An aspartate sits on a loop at one side of our site, a negative charge among neighbours that are small or oily. Beside the loop runs a helical surface of alanines and leucines, with a glutamate and a serine at one end and an arginine at the other. The site belongs to our target, a Roadblock/LC7 family protein from Catenulispora.

Here is the target: MKPPTSSIALVSELRALREKVVGITDSIISTADGLLVASESDNGSGEQESLAALCAAGVALGTRTAAHVGLGGLRESVIRAAGGHVVFASIGENALLAVVGDEGLDLANLRRELPGAVDVLGKLLAANATT

And here is the starting design, a 90-residue minibinder: SSEVARKYRRALEEFRNNPKKIPAIQLSGRITAILFGFAKTEEEVEKALEIFYEYAGDLKKYLSKSDFEEIVIIVAAAAGLTPEEVKANS

That aspartate is the target's Asp33, and it forms a salt bridge with Lys7 on the binder's first helix. Most of the other starting contacts come from the binder's second helix, through Ile25, Gln26, Arg30, Thr32 and Ala33. Nothing here is measured; every structure and every effect on binding is a prediction.

## Candidate 1: Lys7→Gln

Carrying Lys7→Gln, the binder is predicted to bind much like the starting design. Glutamine still rests against the target's Asp33, but cannot form a salt bridge. The binder's Arg30 takes up that bridge, which may cover the loss. Elsewhere, binder Thr32 and Phe36 reach target Leu61, while binder Ala78 loses its backbone hydrogen bond to target Arg64. We keep the starting design.

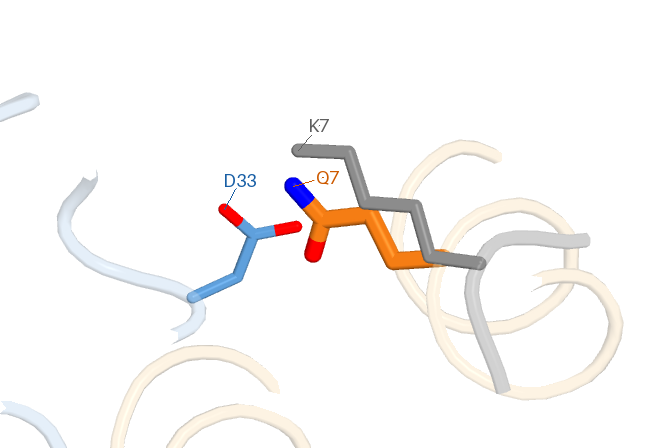
Lys7→Gln beside target Asp33, with the old side chain in gray, the new one in orange and the target in blue. The close-ups each come from a single predicted structure, whose polar contacts are dashed; the discussion ignores those that don't recur across predictions.

## Candidate 2: Thr32→Ile/Ala33→Arg

Variant Thr32→Ile/Ala33→Arg, modelled against the target, shows a large loss in affinity. Beforehand, the binder's Thr32 lies against target Ala57, and its Ala33 against target Asp33 and Ala56. Afterwards, the binder cannot be placed reliably. Arginine near an aspartate sounds attractive, but there may be no room for it, though we cannot separate the two substitutions. Neither is kept.

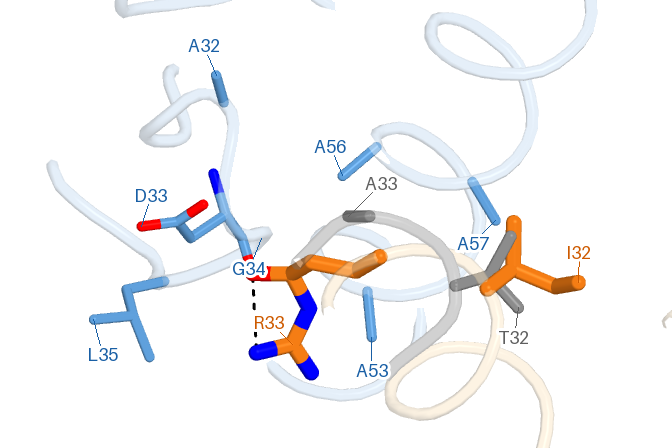
Thr32→Ile/Ala33→Arg, with the target's loop around Asp33 and its Ala53, Ala56 and Ala57.

## Candidate 3: Gln26→Ala

Following Gln26→Ala, this binder is expected to bind more weakly. The glutamine lies along the target's Glu49 and Ser50, the polar end of the site. Alanine is probably too short to cover them, although the new complex is too uncertain to show it. Glutamine stays.

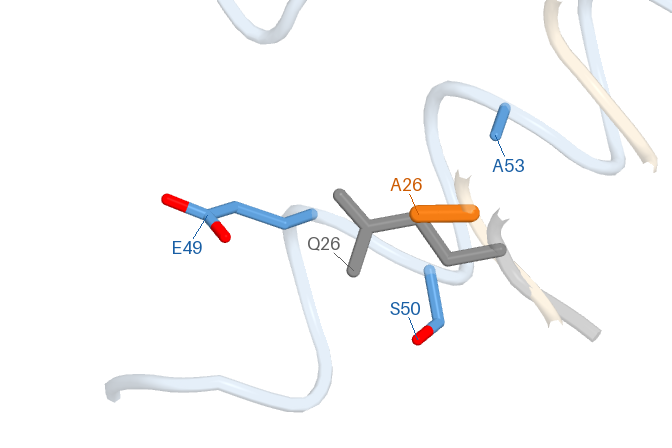
Gln26→Ala near target Glu49, Ser50 and Ala53.

## Candidate 4: Lys7→Arg/Arg30→Ala

Introduced into this binder, Lys7→Arg/Arg30→Ala is a major setback for predicted binding. The binder's Arg30 covers target Gly34, Leu35 and Ala53 and hydrogen bonds to the backbone of Asp33. The variant has no dependable placement. Since position 7 keeps its charge, the lost bulk at 30 is a natural suspect, but neither change is tested alone. We drop both.

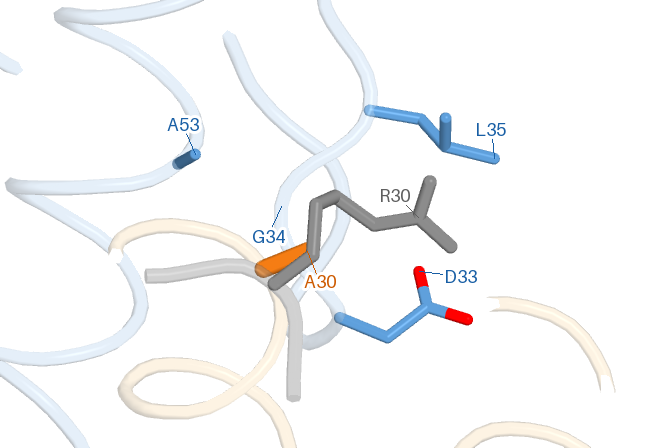
Arg30→Ala, laid onto the earlier design's pose, with target Asp33, Gly34, Leu35 and Ala53.

## Candidate 5: Arg30→Tyr/Glu46→Lys

Carrying Arg30→Tyr/Glu46→Lys, the binder is predicted to bind far better. Tyrosine gives up the hydrogen bond to the target's Asp33 backbone but still covers Gly34, Leu35 and Ala53, an uncharged patch that plausibly suits a ring. Binder position 46, on the third helix, has no lasting target contact before or after.

Around them, binder Lys7 settles against target Asp33, Gln26 hydrogen bonds to the backbone of target Ser50, and Thr32 reaches target Leu61, while Ala78 loses its bond to target Arg64. Tyrosine looks the likelier cause, but the gain belongs to the pair, and both enter the best design so far.

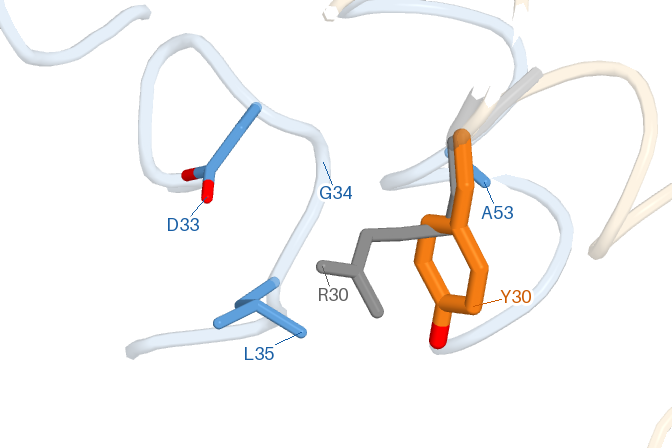
Arg30→Tyr with target Asp33, Gly34, Leu35 and Ala53.

## Candidate 6: Ala5→Val

Variant Ala5→Val shows essentially no change in computed affinity. Neither side chain at this first-helix position keeps in touch with the target. A hydrogen bond appears between the backbone of binder Phe36 and target Arg64, without evident benefit, and we stay with alanine.

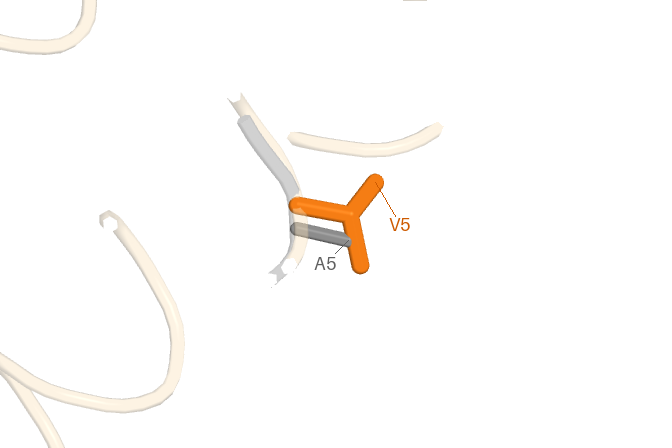
Ala5→Val, with no target residue near enough to draw.

## Candidate 7: Lys7→Trp

Following Lys7→Trp, the binder is expected to bind much more weakly. Lysine both touches the target's Asp33 and pairs with its charge; with bulky, neutral tryptophan, no trustworthy complex emerges. Recall that glutamine is tolerated here when the binder's Arg30 can step in. That arginine is now gone, so lost charge, added bulk or both could be responsible. Lysine stays.

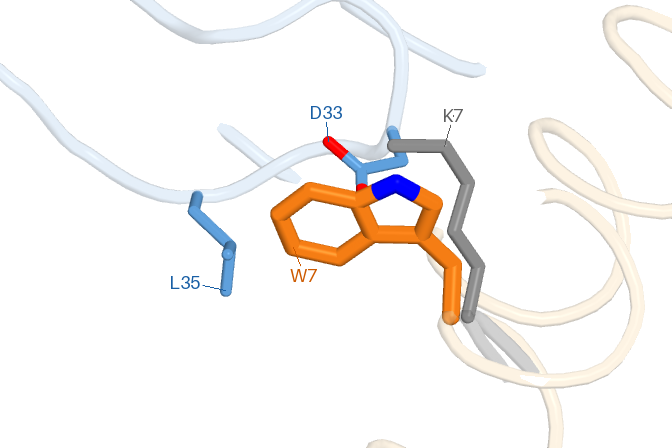
Lys7→Trp, laid onto the earlier design's pose, with target Asp33 and Leu35.

## Candidate 8: Ala33→Tyr/Phe38→Ile

Introduced together, Ala33→Tyr/Phe38→Ile is a severe setback for modelled binding. The binder's Ala33 nestles against target Asp33 and Ala56, and its Phe38 against target Ala32 and Asp33. The new contacts are uncertain. We may be crowding a tight spot, removing a useful ring from beside the loop, or both. The pair is set aside.

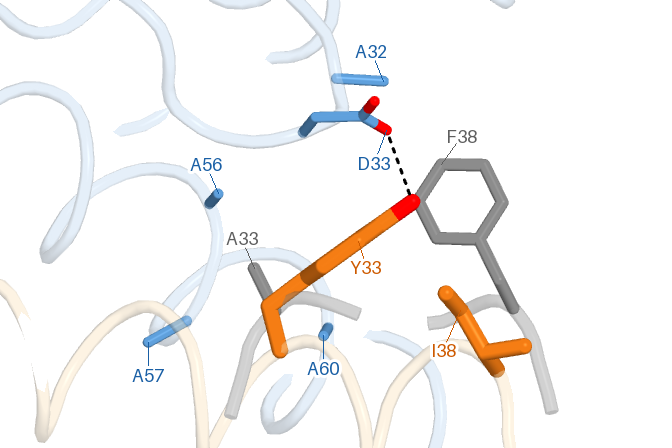
Ala33→Tyr/Phe38→Ile with target Ala32, Asp33, Ala56, Ala57 and Ala60.

## Candidate 9: Ala33→His/Ile34→Thr

Carrying Ala33→His/Ile34→Thr, the binder is predicted to bind far worse than the best design so far, and we keep neither change. Its Ile34 only grazes target Asp33, whereas its Ala33 sits directly against that residue and Ala56. Once again a large side chain at binder position 33 comes with an unresolved complex. That suggests crowding, though each case includes a second substitution.

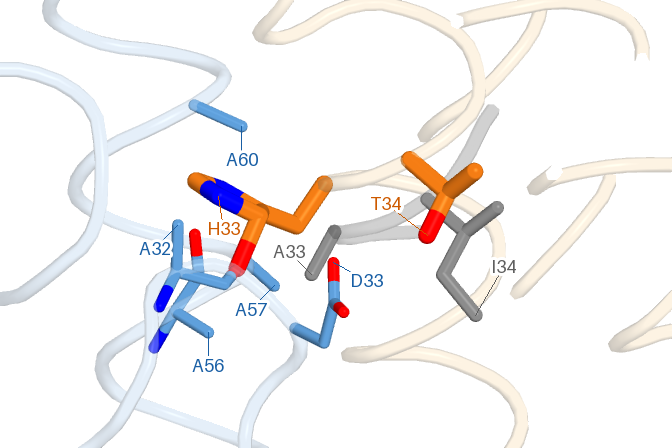
Ala33→His/Ile34→Thr with target Ala32, Asp33, Ala56, Ala57 and Ala60.

## Candidate 10: Gln26→Arg/Ala33→Ser

Variant Gln26→Arg/Ala33→Ser shows a loss in predicted affinity. Arginine still touches target Glu49 and Ser50, adds a salt bridge to Glu49, and trades a hydrogen bond with the Ser50 backbone for one with the backbone of target Gly46. Serine keeps alanine's contacts with target Asp33 and Ala56. So the contacts don't explain the loss; perhaps burying a hydroxyl or pinning down a flexible arginine is costly. Neither goes forward.

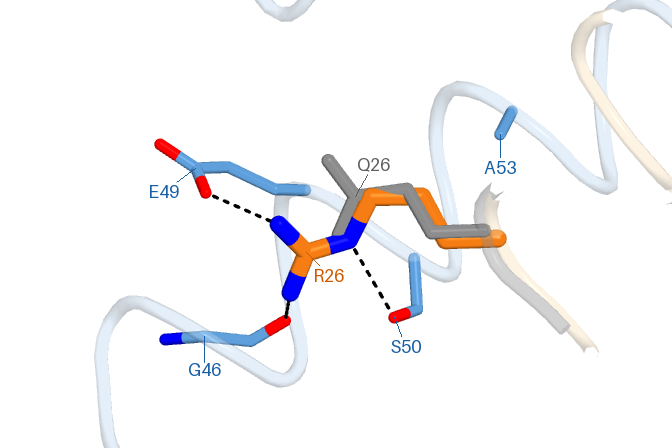
Gln26→Arg with target Gly46, Glu49, Ser50 and Ala53.

## Candidate 11: Lys7→Asn/Phe36→Tyr

Following Lys7→Asn/Phe36→Tyr, modelled binding is much weaker, and the binder's position is unclear. Asparagine cannot replace lysine's salt bridge to target Asp33. Tyrosine adds a hydroxyl to a binder ring that lies against target Leu61 and Arg64. Either could hurt, and both are discarded.

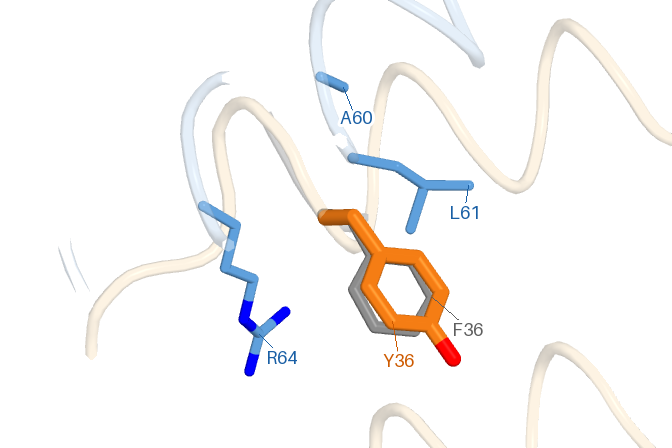
Phe36→Tyr near target Ala60, Leu61 and Arg64.

## Candidate 12: Lys7→Arg/Phe36→Leu

Introduced into this binder, Lys7→Arg/Phe36→Leu is a large setback for predicted binding, leaving no reliable contacts to inspect. Arginine keeps the charge that faces target Asp33, and leucine keeps an oily side chain for target Leu61 and Arg64. Both look conservative, so shape probably matters at one position at least. We retain lysine and phenylalanine.

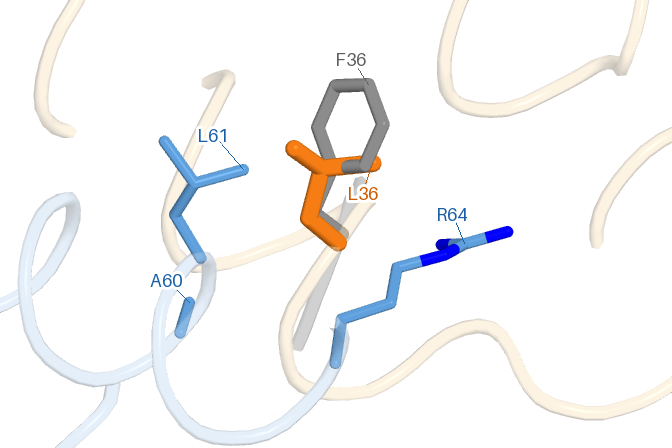
Phe36→Leu near target Ala60, Leu61 and Arg64.

## Candidate 13: Leu35→Trp/Phe38→Tyr

Carrying Leu35→Trp/Phe38→Tyr, the binder is expected to bind far worse. Its Leu35 merely brushes target Arg64, while its Phe38 leans on target Ala32 and Asp33. The variant finds no convincing fit. Tryptophan might disturb the binder's own packing, or the new hydroxyl might sit poorly against the loop. We leave both behind.

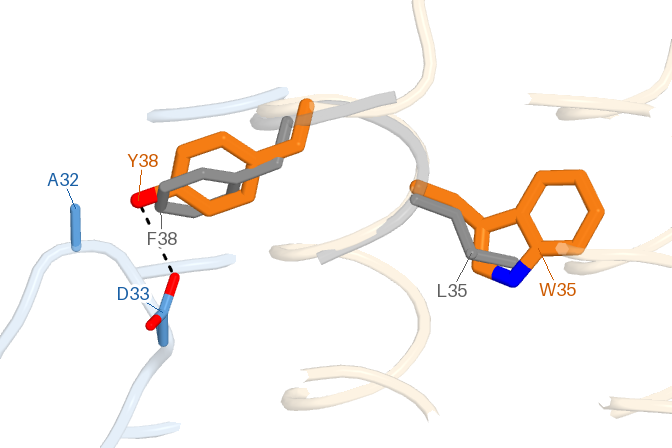
Leu35→Trp/Phe38→Tyr with target Ala32 and Asp33.

## Candidate 14: Tyr8→Leu

Variant Tyr8→Leu, modelled against the target, shows a gain in affinity. Neither residue makes a steady contact with the target, and the only interface change is that binder Gln26 loses its hydrogen bond to the backbone of target Ser50. The contacts offer no explanation. Leucine, next door to Lys7, may help seat the binder's first helix. It joins the best design so far.

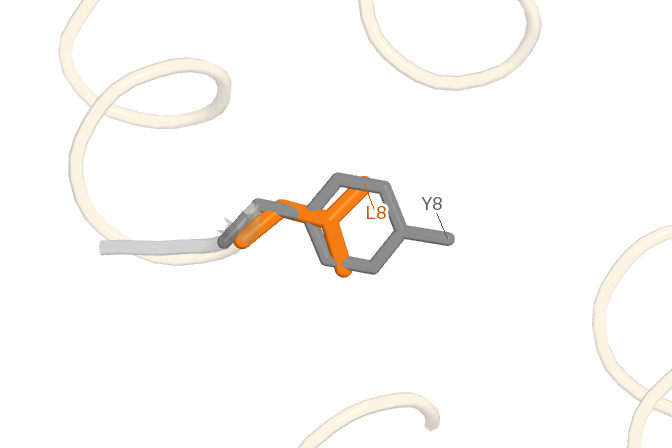
Tyr8→Leu, with no target residue close enough to appear.

## Candidate 15: Leu35→Met/Ala77→Ser

Following Leu35→Met/Ala77→Ser, this binder is predicted to bind more strongly. Methionine skims target Arg64 just as leucine does, and position 77, on the binder's fourth helix, holds no lasting contact either way. With the contacts unchanged, a subtle adjustment within the binder is one guess. We can't divide the credit, and we carry both forward.

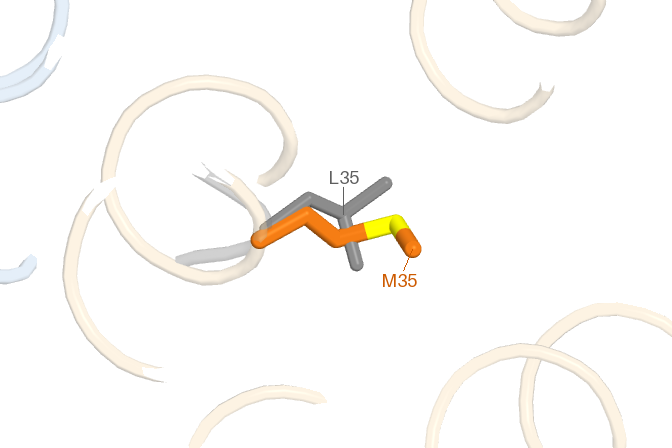
Leu35→Met, with no target residue within drawing range.

## Candidate 16: Lys7→Glu

Introduced alone, Lys7→Glu is a major setback for computed binding. The salt bridge to target Asp33 gives way to two negative charges close together. Replacing attraction with repulsion is the straightforward reading, and lysine stays.

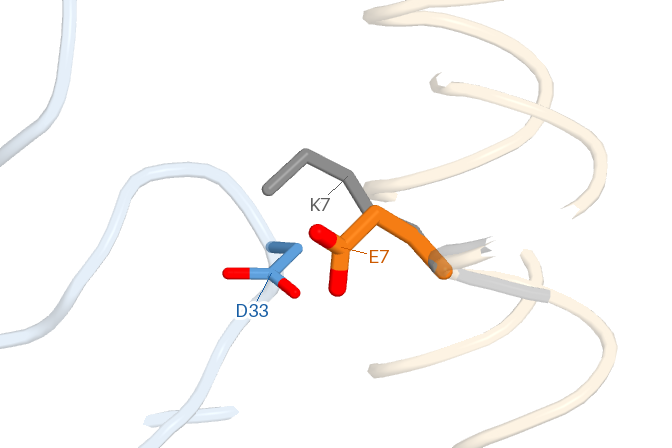
Lys7→Glu beside target Asp33.

## Candidate 17: Arg10→Gln/Ala78→Met

Carrying Arg10→Gln/Ala78→Met, the binder is predicted to bind worse than the best design so far. Its Arg10, on the first helix, makes another salt bridge to target Asp33 and touches target Leu35; glutamine does neither. Methionine makes fuller contact with target Arg64 than alanine does. The loss at the loop plausibly outweighs that addition, and we keep neither substitution.

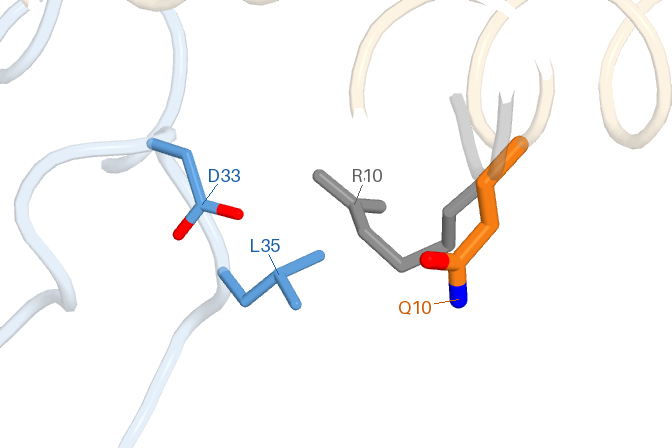
Arg10→Gln with target Asp33 and Leu35.

## Candidate 18: Gln26→Glu

Variant Gln26→Glu shows a loss in computed affinity. Glutamate lies against target Glu49 and Ser50 and hydrogen bonds to the serine, just as glutamine does. What differs is the charge, so repulsion from Glu49 is a reasonable inference. We stay with the neutral amide.

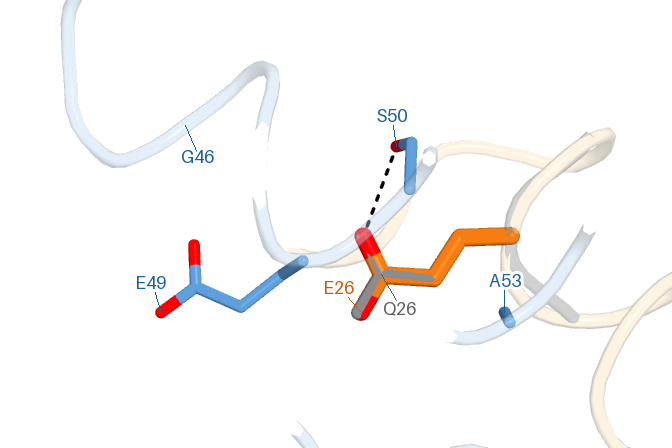
Gln26→Glu with target Gly46, Glu49, Ser50 and Ala53.

## Candidate 19: Gly29→Ala/Thr32→Ile

Following Gly29→Ala/Thr32→Ile, the binder is expected to bind more weakly. Its Gly29 lightly meets target Ala53, Leu54 and Ala57, and alanine presses more fully on the first two. Isoleucine keeps threonine's contacts with target Ala57 and Leu61. The extra bulk may hold the helices apart, though the contacts don't establish that or single out either change. Both are dropped.

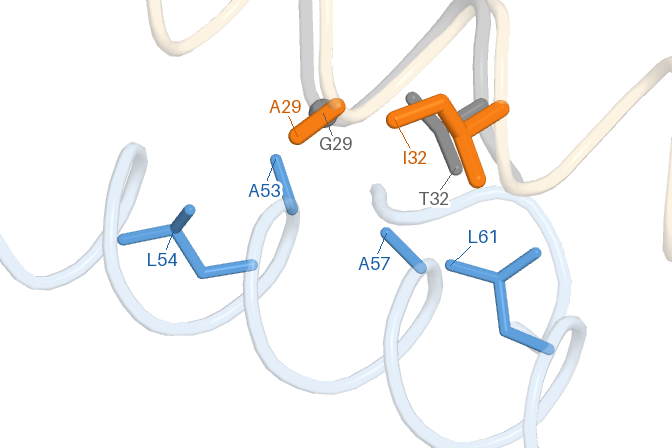
Gly29→Ala/Thr32→Ile with target Ala53, Leu54, Ala57 and Leu61.

## What this target wants

The best design overall is candidate 15, which carries Tyr8→Leu/Arg30→Tyr/Leu35→Met/Glu46→Lys/Ala77→Ser and is predicted to bind far better than the start.

Here is its sequence: SSEVARKLRRALEEFRNNPKKIPAIQLSGYITAIMFGFAKTEEEVKKALEIFYEYAGDLKKYLSKSDFEEIVIIVASAAGLTPEEVKANS

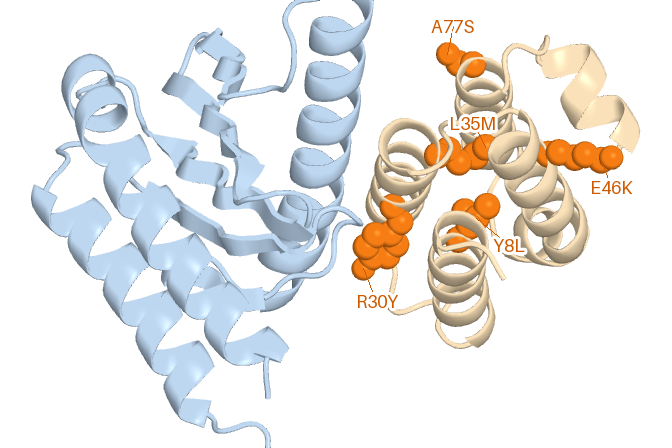
The final complex, with the target in pale blue, the binder in pale orange and the side chains that differ from the start as orange spheres.

So we come back to the target's Asp33. The predictions favor meeting it with positive charge, here from the binder's Lys7 and Arg10, and surrounding it with the binder's nonpolar Ala33, Ile34 and Phe38. They strongly disfavor glutamate or tryptophan at position 7, and the one tolerated loss of that lysine comes with another salt bridge in its place.

Along the binder's second helix, the favored design has tyrosine at 30 over target Gly34, Leu35 and Ala53, isoleucine at 25 on target Leu54, and phenylalanine at 36 against target Leu61 and Arg64. Facing target Glu49 and Ser50, the predictions prefer neutral, polar glutamine at 26 to either alanine or glutamate. Opposite the target's alanines they favor keeping the binder's Gly29, Thr32 and Ala33 small, and especially avoiding bulk at 33, though that evidence comes entirely from paired substitutions.

Finally, the predictions favor looking beyond the contacts. A new salt bridge or a closer touch can accompany weaker predicted binding, while a residue with no steady hold on the target, like the binder's Leu8, can improve it.